Researcher: A lone arginine stands among the helix, strand and loop residues of this site on a carbonic anhydrase from Isosphaeraceae. The binder is a nanobody, and numbering is sequential along each chain.

The target is: MAADRQLDQYLKSVIDPMLKEDGDKVLLLSCIDLRFPNRIIDTMDGLGYRGKYYHLAMAGASHAARHNAEWTATFEQHLDFAVAEGHVKGVIILDHMDCKAYELYENVPPNSEEERLRHIEVASSVAIAVVERHPTLAGYVHAYLMPKELTEEIAHA

The starting nanobody is: QVQLVESGGGLVQAGGSLRLSCAASRRISRLANMAWFRQAPGKEREFVAKINIKTDSTTYGDSVKGRFTISRDNAEYLVYLQMDSLKPEDTAVYYCAASPVNWAGYGEDVFNYWGQGTQVTVSS

Structure prediction before any mutation:
């Protein structure tokens, strides 16, 4: 429950400043892990962001956006489309601990300090690449790593 | 990809003031946050101050609130730390740090670029 409030407070604090005008949107990148998509939708709805974001879910979230040639190209094409046609004003990278894609493709033990640091490294690399590709997004790339406590809470639900 | 160089350190008497500068090799408008950390001998590195480059919003460590001010120049290559009312416990190596992403925390792990540090010594 405390982890839920931290996520809600974080999302509201970073999204509100990006939605300055009617039609402004954000792009939300998250993992395909079955534990999270409905929770993310419920959180965004509860905060009042229905209709205010595009949601791209890819295996490993930041991993897909940076460290897989074909998946990264797909992320970049969606980002280009969202910026050009979707009125997107910022990007939120929502990674999670206990990520299978990180275990398999980033070679880190699940739920480990190595996994945590790898998420930070890879999501930061995504942000660098996003800003280089779309300089208007500088300062508007945000990242959150859902902690082990939140992951375990969702898994028990 | 971004190099950071600190300057302005030195020896100062307690109660005095000092201004540190951090020069970035690229425009800071390409970054999300810049920060100062410090490390005293035998202690862990501690957060001092952070500025959000887009909004100029600032955050301070409890031990320096009201005495230190982080700011940046209009030319977008420099960040400053103005240190007033200095105390002997402010003696440390001060590091400039930067991140291209807005993380939900301000621990040192979320900063990707670091300077080499500048020594500040406050004599009693």

Modeller: That arginine is the target's R116. All structures and binding changes here are computed, not measured. Each design adds substitutions to the template, the best nanobody so far. Substituted residues are the binder's, and their partners are the target's.

Researcher: Take L31→K with A104→V. L31 in CDR1 grazes G139, while A104 in CDR3 rests on Y10 and Y144 and pairs backbones with A143. Does predicted binding match, exceed or fall short of the template's?

Modeller: It falls far short, with no reliable pose. A branched valine may disturb the backbone pairing, or the new charge may be unwelcome; the two can't be separated.

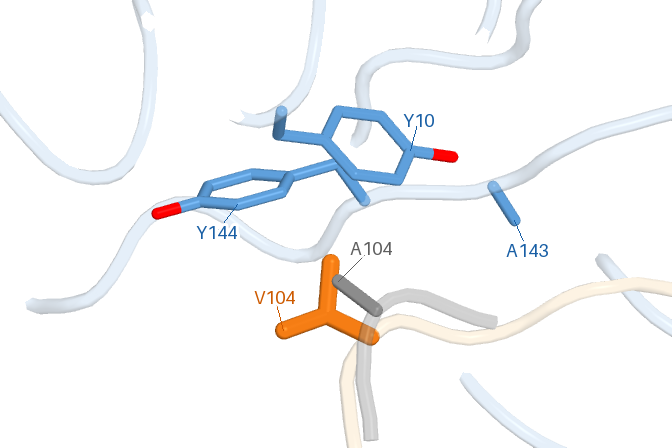
A104→V beside target Y10, A143 and Y144, with the old side chain gray, the new one orange and target residues blue. Dashes in these pictures mark polar contacts in a single prediction; the text follows the consensus of the predictions, so the two can differ.

Researcher: D109 in CDR3 forms a salt bridge with R116, touches L117 and lies near the like-charged E113. Is predicted binding better after D109→E?

Modeller: Better, yes, and this becomes the template. Glutamate keeps the bridge and L117 and adds I120. Its extra methylene probably improves packing and eases the repulsion. Elsewhere, binder R30 gains a salt bridge with target E132, while binder A104 loses its backbone pairing.

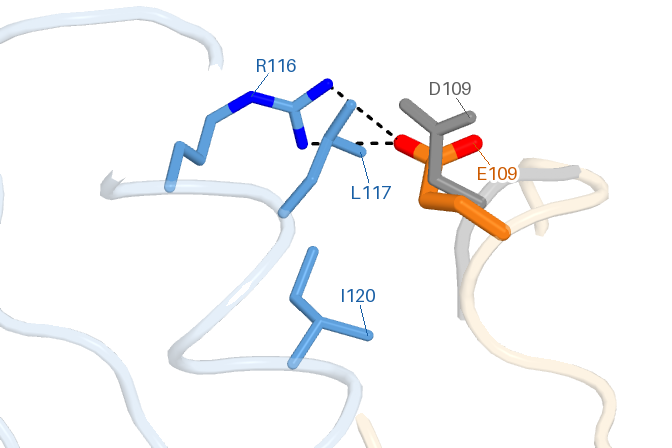
D109→E with target R116, L117 and I120.

Researcher: V101 in CDR3 sits against S124, A127, V141 and H142. How does V101→P affect the modelled bound state?

Modeller: It is greatly destabilised, and no dependable pose emerges. Proline restricts the backbone, which may stop neighbouring binder N102 from pairing with the target's strand.

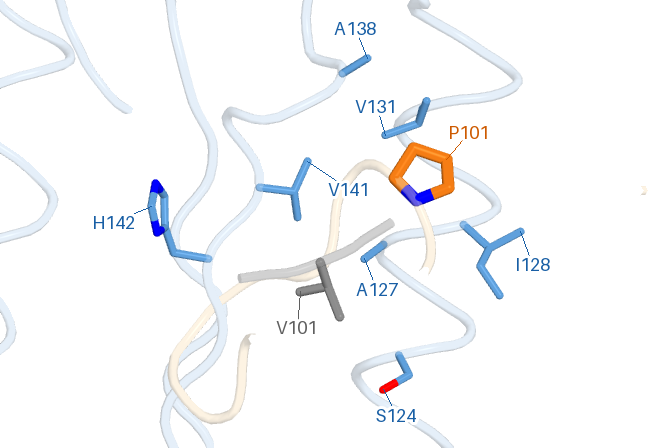
V101→P, overlaid on the template's pose, with target S124, A127, V141 and H142.

Researcher: N112 in CDR3 leans on I128. Which way does predicted affinity move with N112→F?

Modeller: Sharply downward. Phenylalanine only brushes S124, the nanobody shifts, and binder R30 loses its bridge. The ring probably doesn't fit against this helix in the earlier orientation.

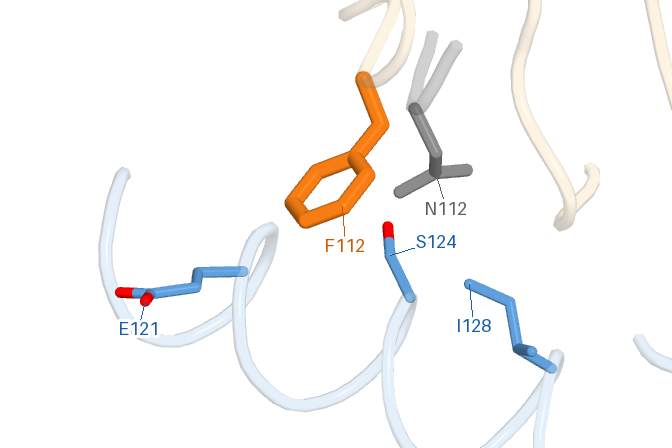
N112→F with target E121, S124 and I128.

Researcher: Now V110→Q with N112→A, both in CDR3. V110 skims I120, and N112 has its I128 contact. Stronger binder, weaker binder or no change?

Modeller: A weaker binder, as predicted by the model. Glutamine still only skims I120, alanine makes no lasting contact, and binder W103 loses its hydrogen bond to S124. Shortening 112 may remove support, though it isn't tested alone.

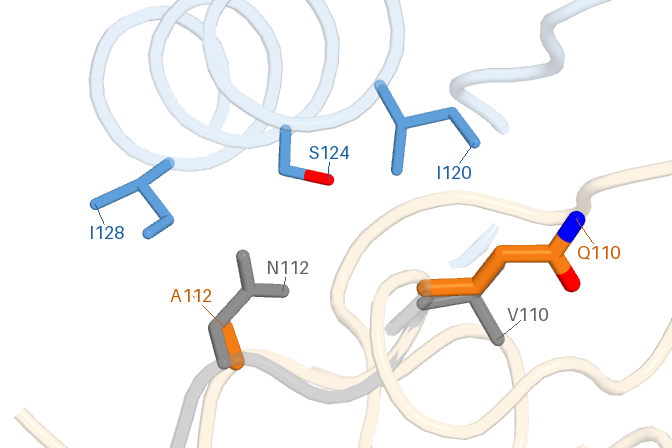
N112→A and V110→Q with target I120, S124 and I128.

Researcher: W103 in CDR3 lies against I120, A123, A143 and Y144, besides that bond to S124. Any predicted benefit from W103→F together with V110→Q, at the light I120 contact?

Modeller: None; the pair is a large liability. Phenylalanine keeps I120, A123 and A143 but loses Y144 and the hydrogen bond, while Q110 stays marginal. Binder N102 gains hydrogen bonds to Y10 and H142, which apparently don't compensate.

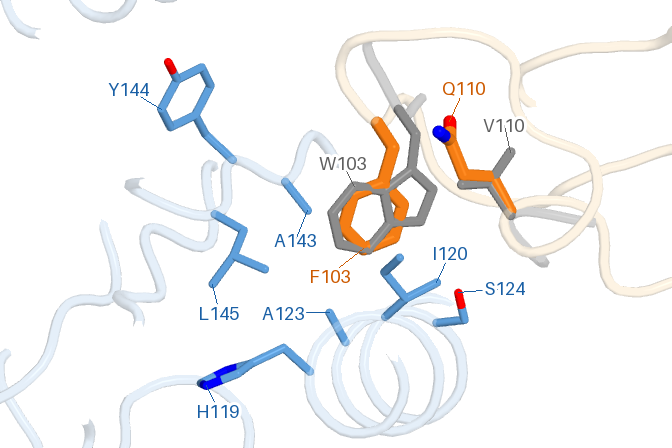
W103→F and V110→Q with target I120, A123, S124, A143 and Y144.

Researcher: Binder Y113, at the end of CDR3, hardly reaches I128. Does Y113→W retain, exceed or fall short of the template's computed binding?

Modeller: It roughly retains it, so the template stays. The larger ring settles on I128, but binder N112 loses that contact and binder R30 its bridge. Gains and losses may cancel.

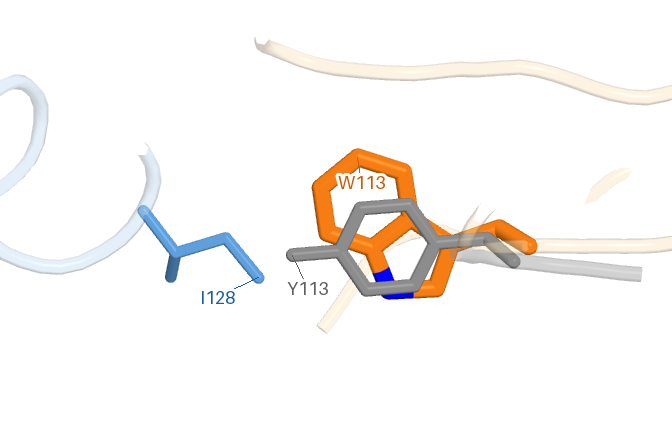
Y113→W with target I128.

Researcher: What about W103→F alone, where the tryptophan spans helix and strand and bonds to S124? Is predicted binding better?

Modeller: No, it's worse. Y144 and the S124 bond go again, and binder N112 leaves I128, although binder N102 gains a bond to H142. The smaller ring probably fills the space less well. The drop is milder than with V110→Q added, so glutamine seems no help in that setting.

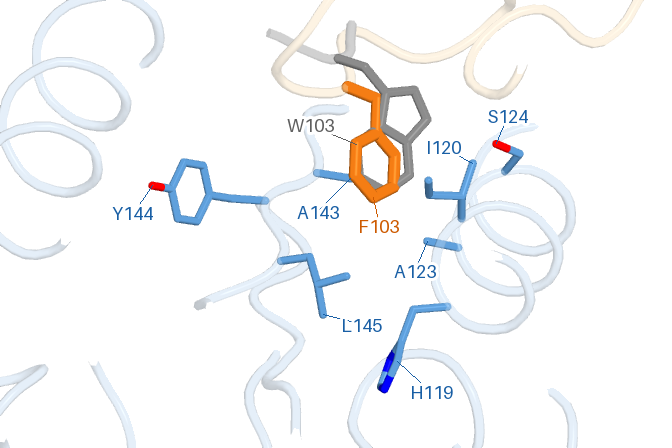
W103→F with target I120, A123, S124, A143 and Y144.

Researcher: And W103→A, at those same helix and strand contacts? What happens to the modelled bound state?

Modeller: It is severely destabilised, with no trustworthy pose. Tryptophan, phenylalanine and alanine rank in order of size, suggesting that a large buried ring anchors the loop.

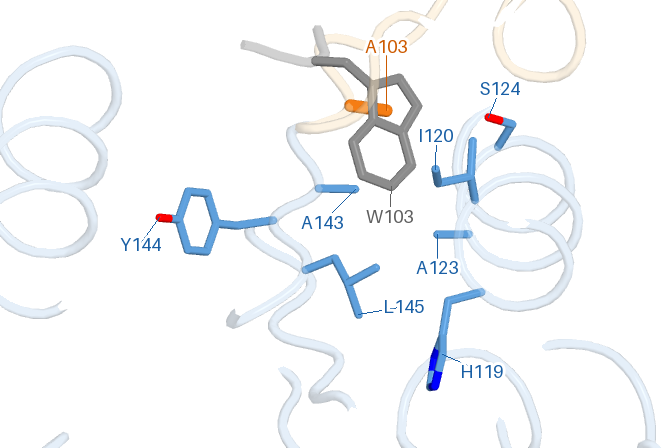
W103→A with target I120, A123, S124, A143 and Y144.

Researcher: In the template, A104 has no stable partner and V110 skims I120. Where does predicted affinity go with A104→D and V110→Q?

Modeller: Upward, and both enter the template. Aspartate lies against R5 and Y10 and forms a salt bridge with R5, despite the target's D4 nearby. Glutamine grazes A2 and I120, and binder N112 loses I128. The new charge pair is a plausible cause, but neither substitution is isolated.

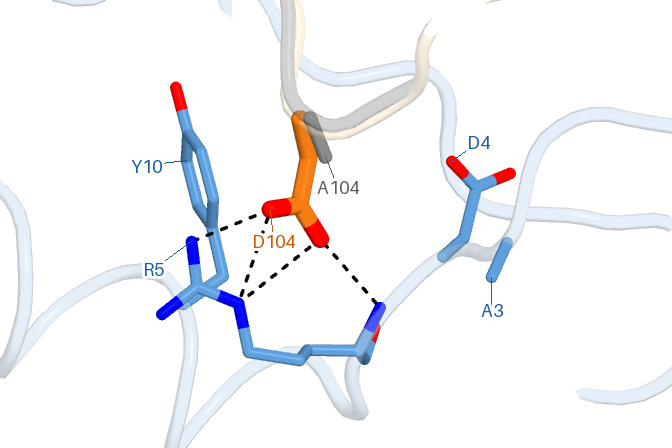
A104→D with target A3, D4, R5 and Y10.

Researcher: A32 in CDR1 brushes G139, and V101 sits between S124, A127, V141 and H142. Is A32→G with V101→G predicted stronger, weaker or unchanged?

Modeller: Much weaker, and the model can't place the nanobody reliably. Glycines remove packing and loosen backbones, so either loop could be responsible.

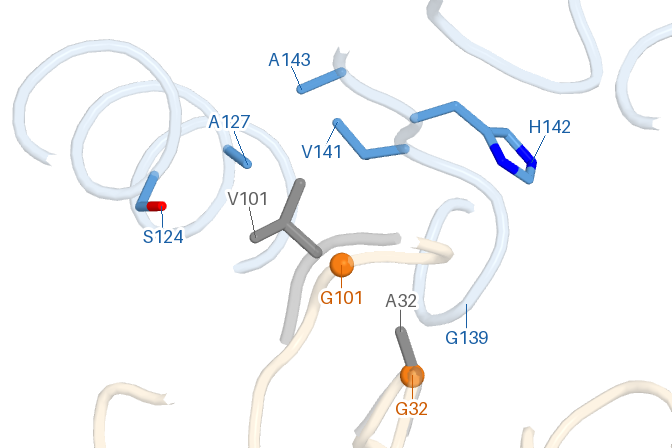
V101→G and A32→G, overlaid on the template's pose, with target S124, A127, G139, V141 and H142.

Researcher: P100 in CDR3 rests on I128, beside V101 and its helix and strand contacts. Any computed benefit from P100→W with V101→W?

Modeller: None. They are a heavy liability, leaving no credible pose. Two bulky rings probably overfill the space, and losing proline may also reshape the loop.

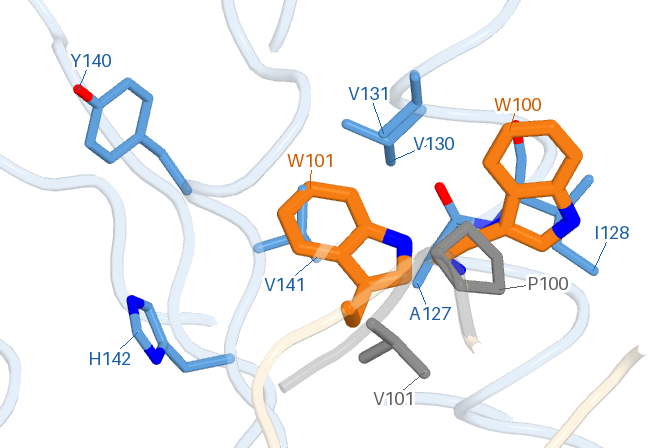
V101→W and P100→W, overlaid on the template's pose, with target A127, I128, V131, V141 and H142.

Researcher: D104 bridges to R5 and touches Y10; E109 bridges to R116 and touches L117 and I120. With D104→A and E109→D, how does predicted binding compare with the template's?

Modeller: It falls far short. Alanine touches Y10 and Y144 but cannot pair with R5, and aspartate keeps R116 and L117 but misses I120. Extra contacts from binder V101 and N102 don't make up for it. Q110 remains, so glutamine evidently can't sustain the gains without these two residues.

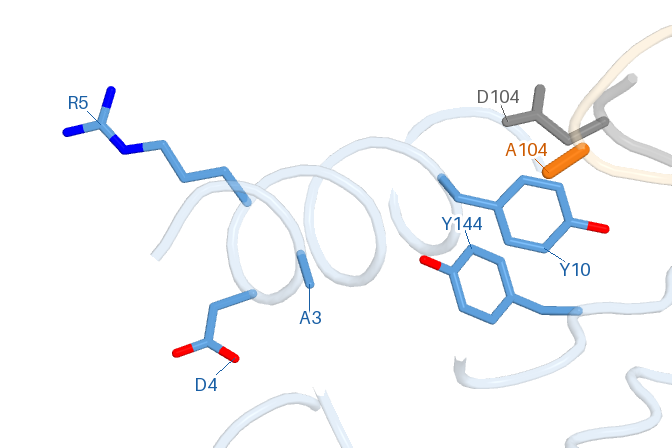
D104→A with target D4, R5, Y10 and Y144.

Researcher: K54 in CDR2 hydrogen-bonds to the A138 backbone and lies along G139 and Y140. G107 in CDR3 just reaches A2. Is predicted binding better after K54→L and G107→K?

Modeller: No, worse. Leucine keeps only Y140, and the new lysine finds no steady partner. Binder D104 trades its R5 bridge for a hydrogen bond to Q6, while binder N102 gains bonds to Y10 and H142. Leucine's inability to bond to A138 may matter, as may the added charge near R5.

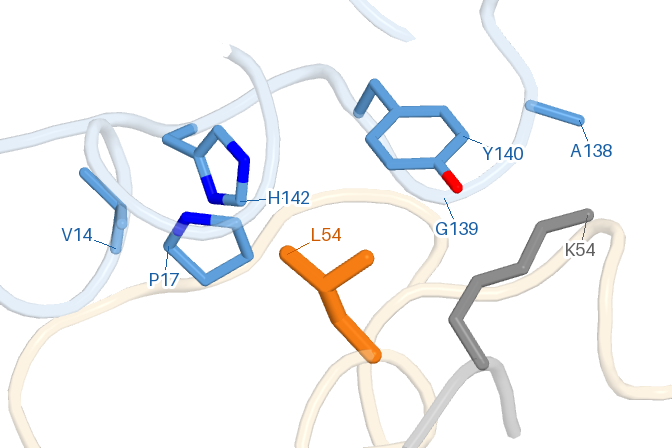
K54→L with target A138, G139 and Y140.

Researcher: V101 still meets S124, A127, V141 and H142, and G105 in CDR3 grazes A2, A3 and D4. How do V101→I and G105→Y affect the modelled bound state?

Modeller: It is stabilised, and both are kept. Isoleucine adds A123 and A143, tyrosine hydrogen-bonds to R116, and binder Q110 settles onto I120. Binder W103 loses Y144 and its S124 bond, and binder D104 no longer lies against R5. Fuller packing and a second partner for R116 may both contribute.

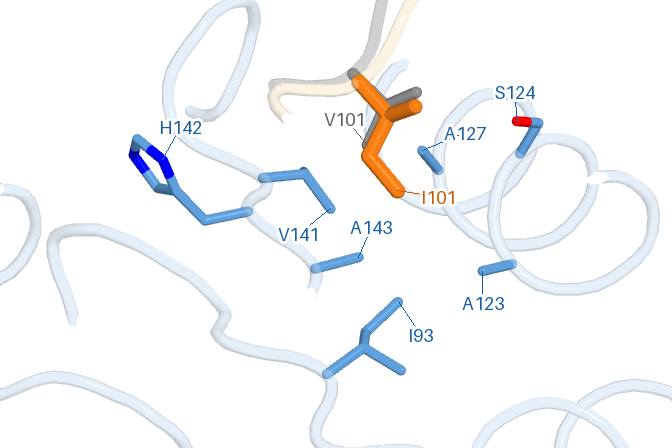
V101→I with target A123, S124, A127, V141, H142 and A143.

Researcher: Which design is best overall?

Modeller: That one, carrying V101→I, A104→D, G105→Y, D109→E and V110→Q. Its predicted binding is far better than the start's, with a confidently modelled interface.

Its sequence is: QVQLVESGGGLVQAGGSLRLSCAASRRISRLANMAWFRQAPGKEREFVAKINIKTDSTTYGDSVKGRFTISRDNAEYLVYLQMDSLKPEDTAVYYCAASPINWDYYGEEQFNYWGQGTQVTVSS

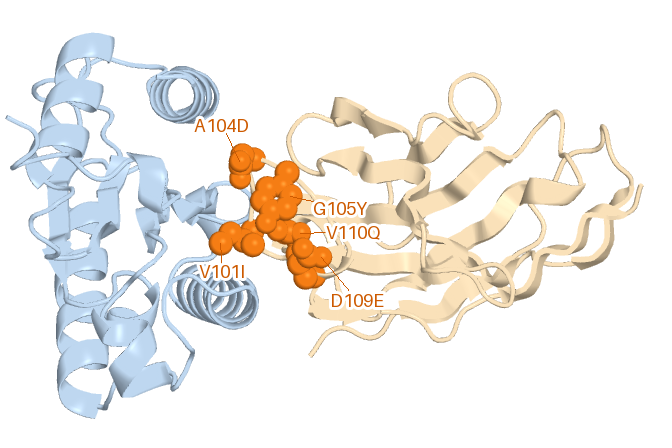
The final complex, with the target pale blue, the binder pale orange and side chains that differ from the start as orange spheres.

Researcher: So what does this target want from a binder?

Modeller: The predictions favor a CDR3 that fits between helix and strand. That means a medium, branched hydrophobic residue at binder 101, N102 pairing backbones with target V141 and A143, and tryptophan at 103 against target I120, A123 and A143. Its bulk seems more important than its S124 bond, which the best design lacks.

They also favor glutamate at binder 109, reaching target R116 while covering L117 and I120. Binder Y105, D104 and Q110 have support only in combinations, and D104 ends up against target Y10 and Y144 without its R5 bridge. Binder P100 and K54 are worth keeping, on similarly indirect evidence.

Avoid proline at binder 101, smaller residues at 103 and phenylalanine at 112. Glycine or tryptophan at 101 and valine at 104 are suspect too, though each appears only alongside another substitution.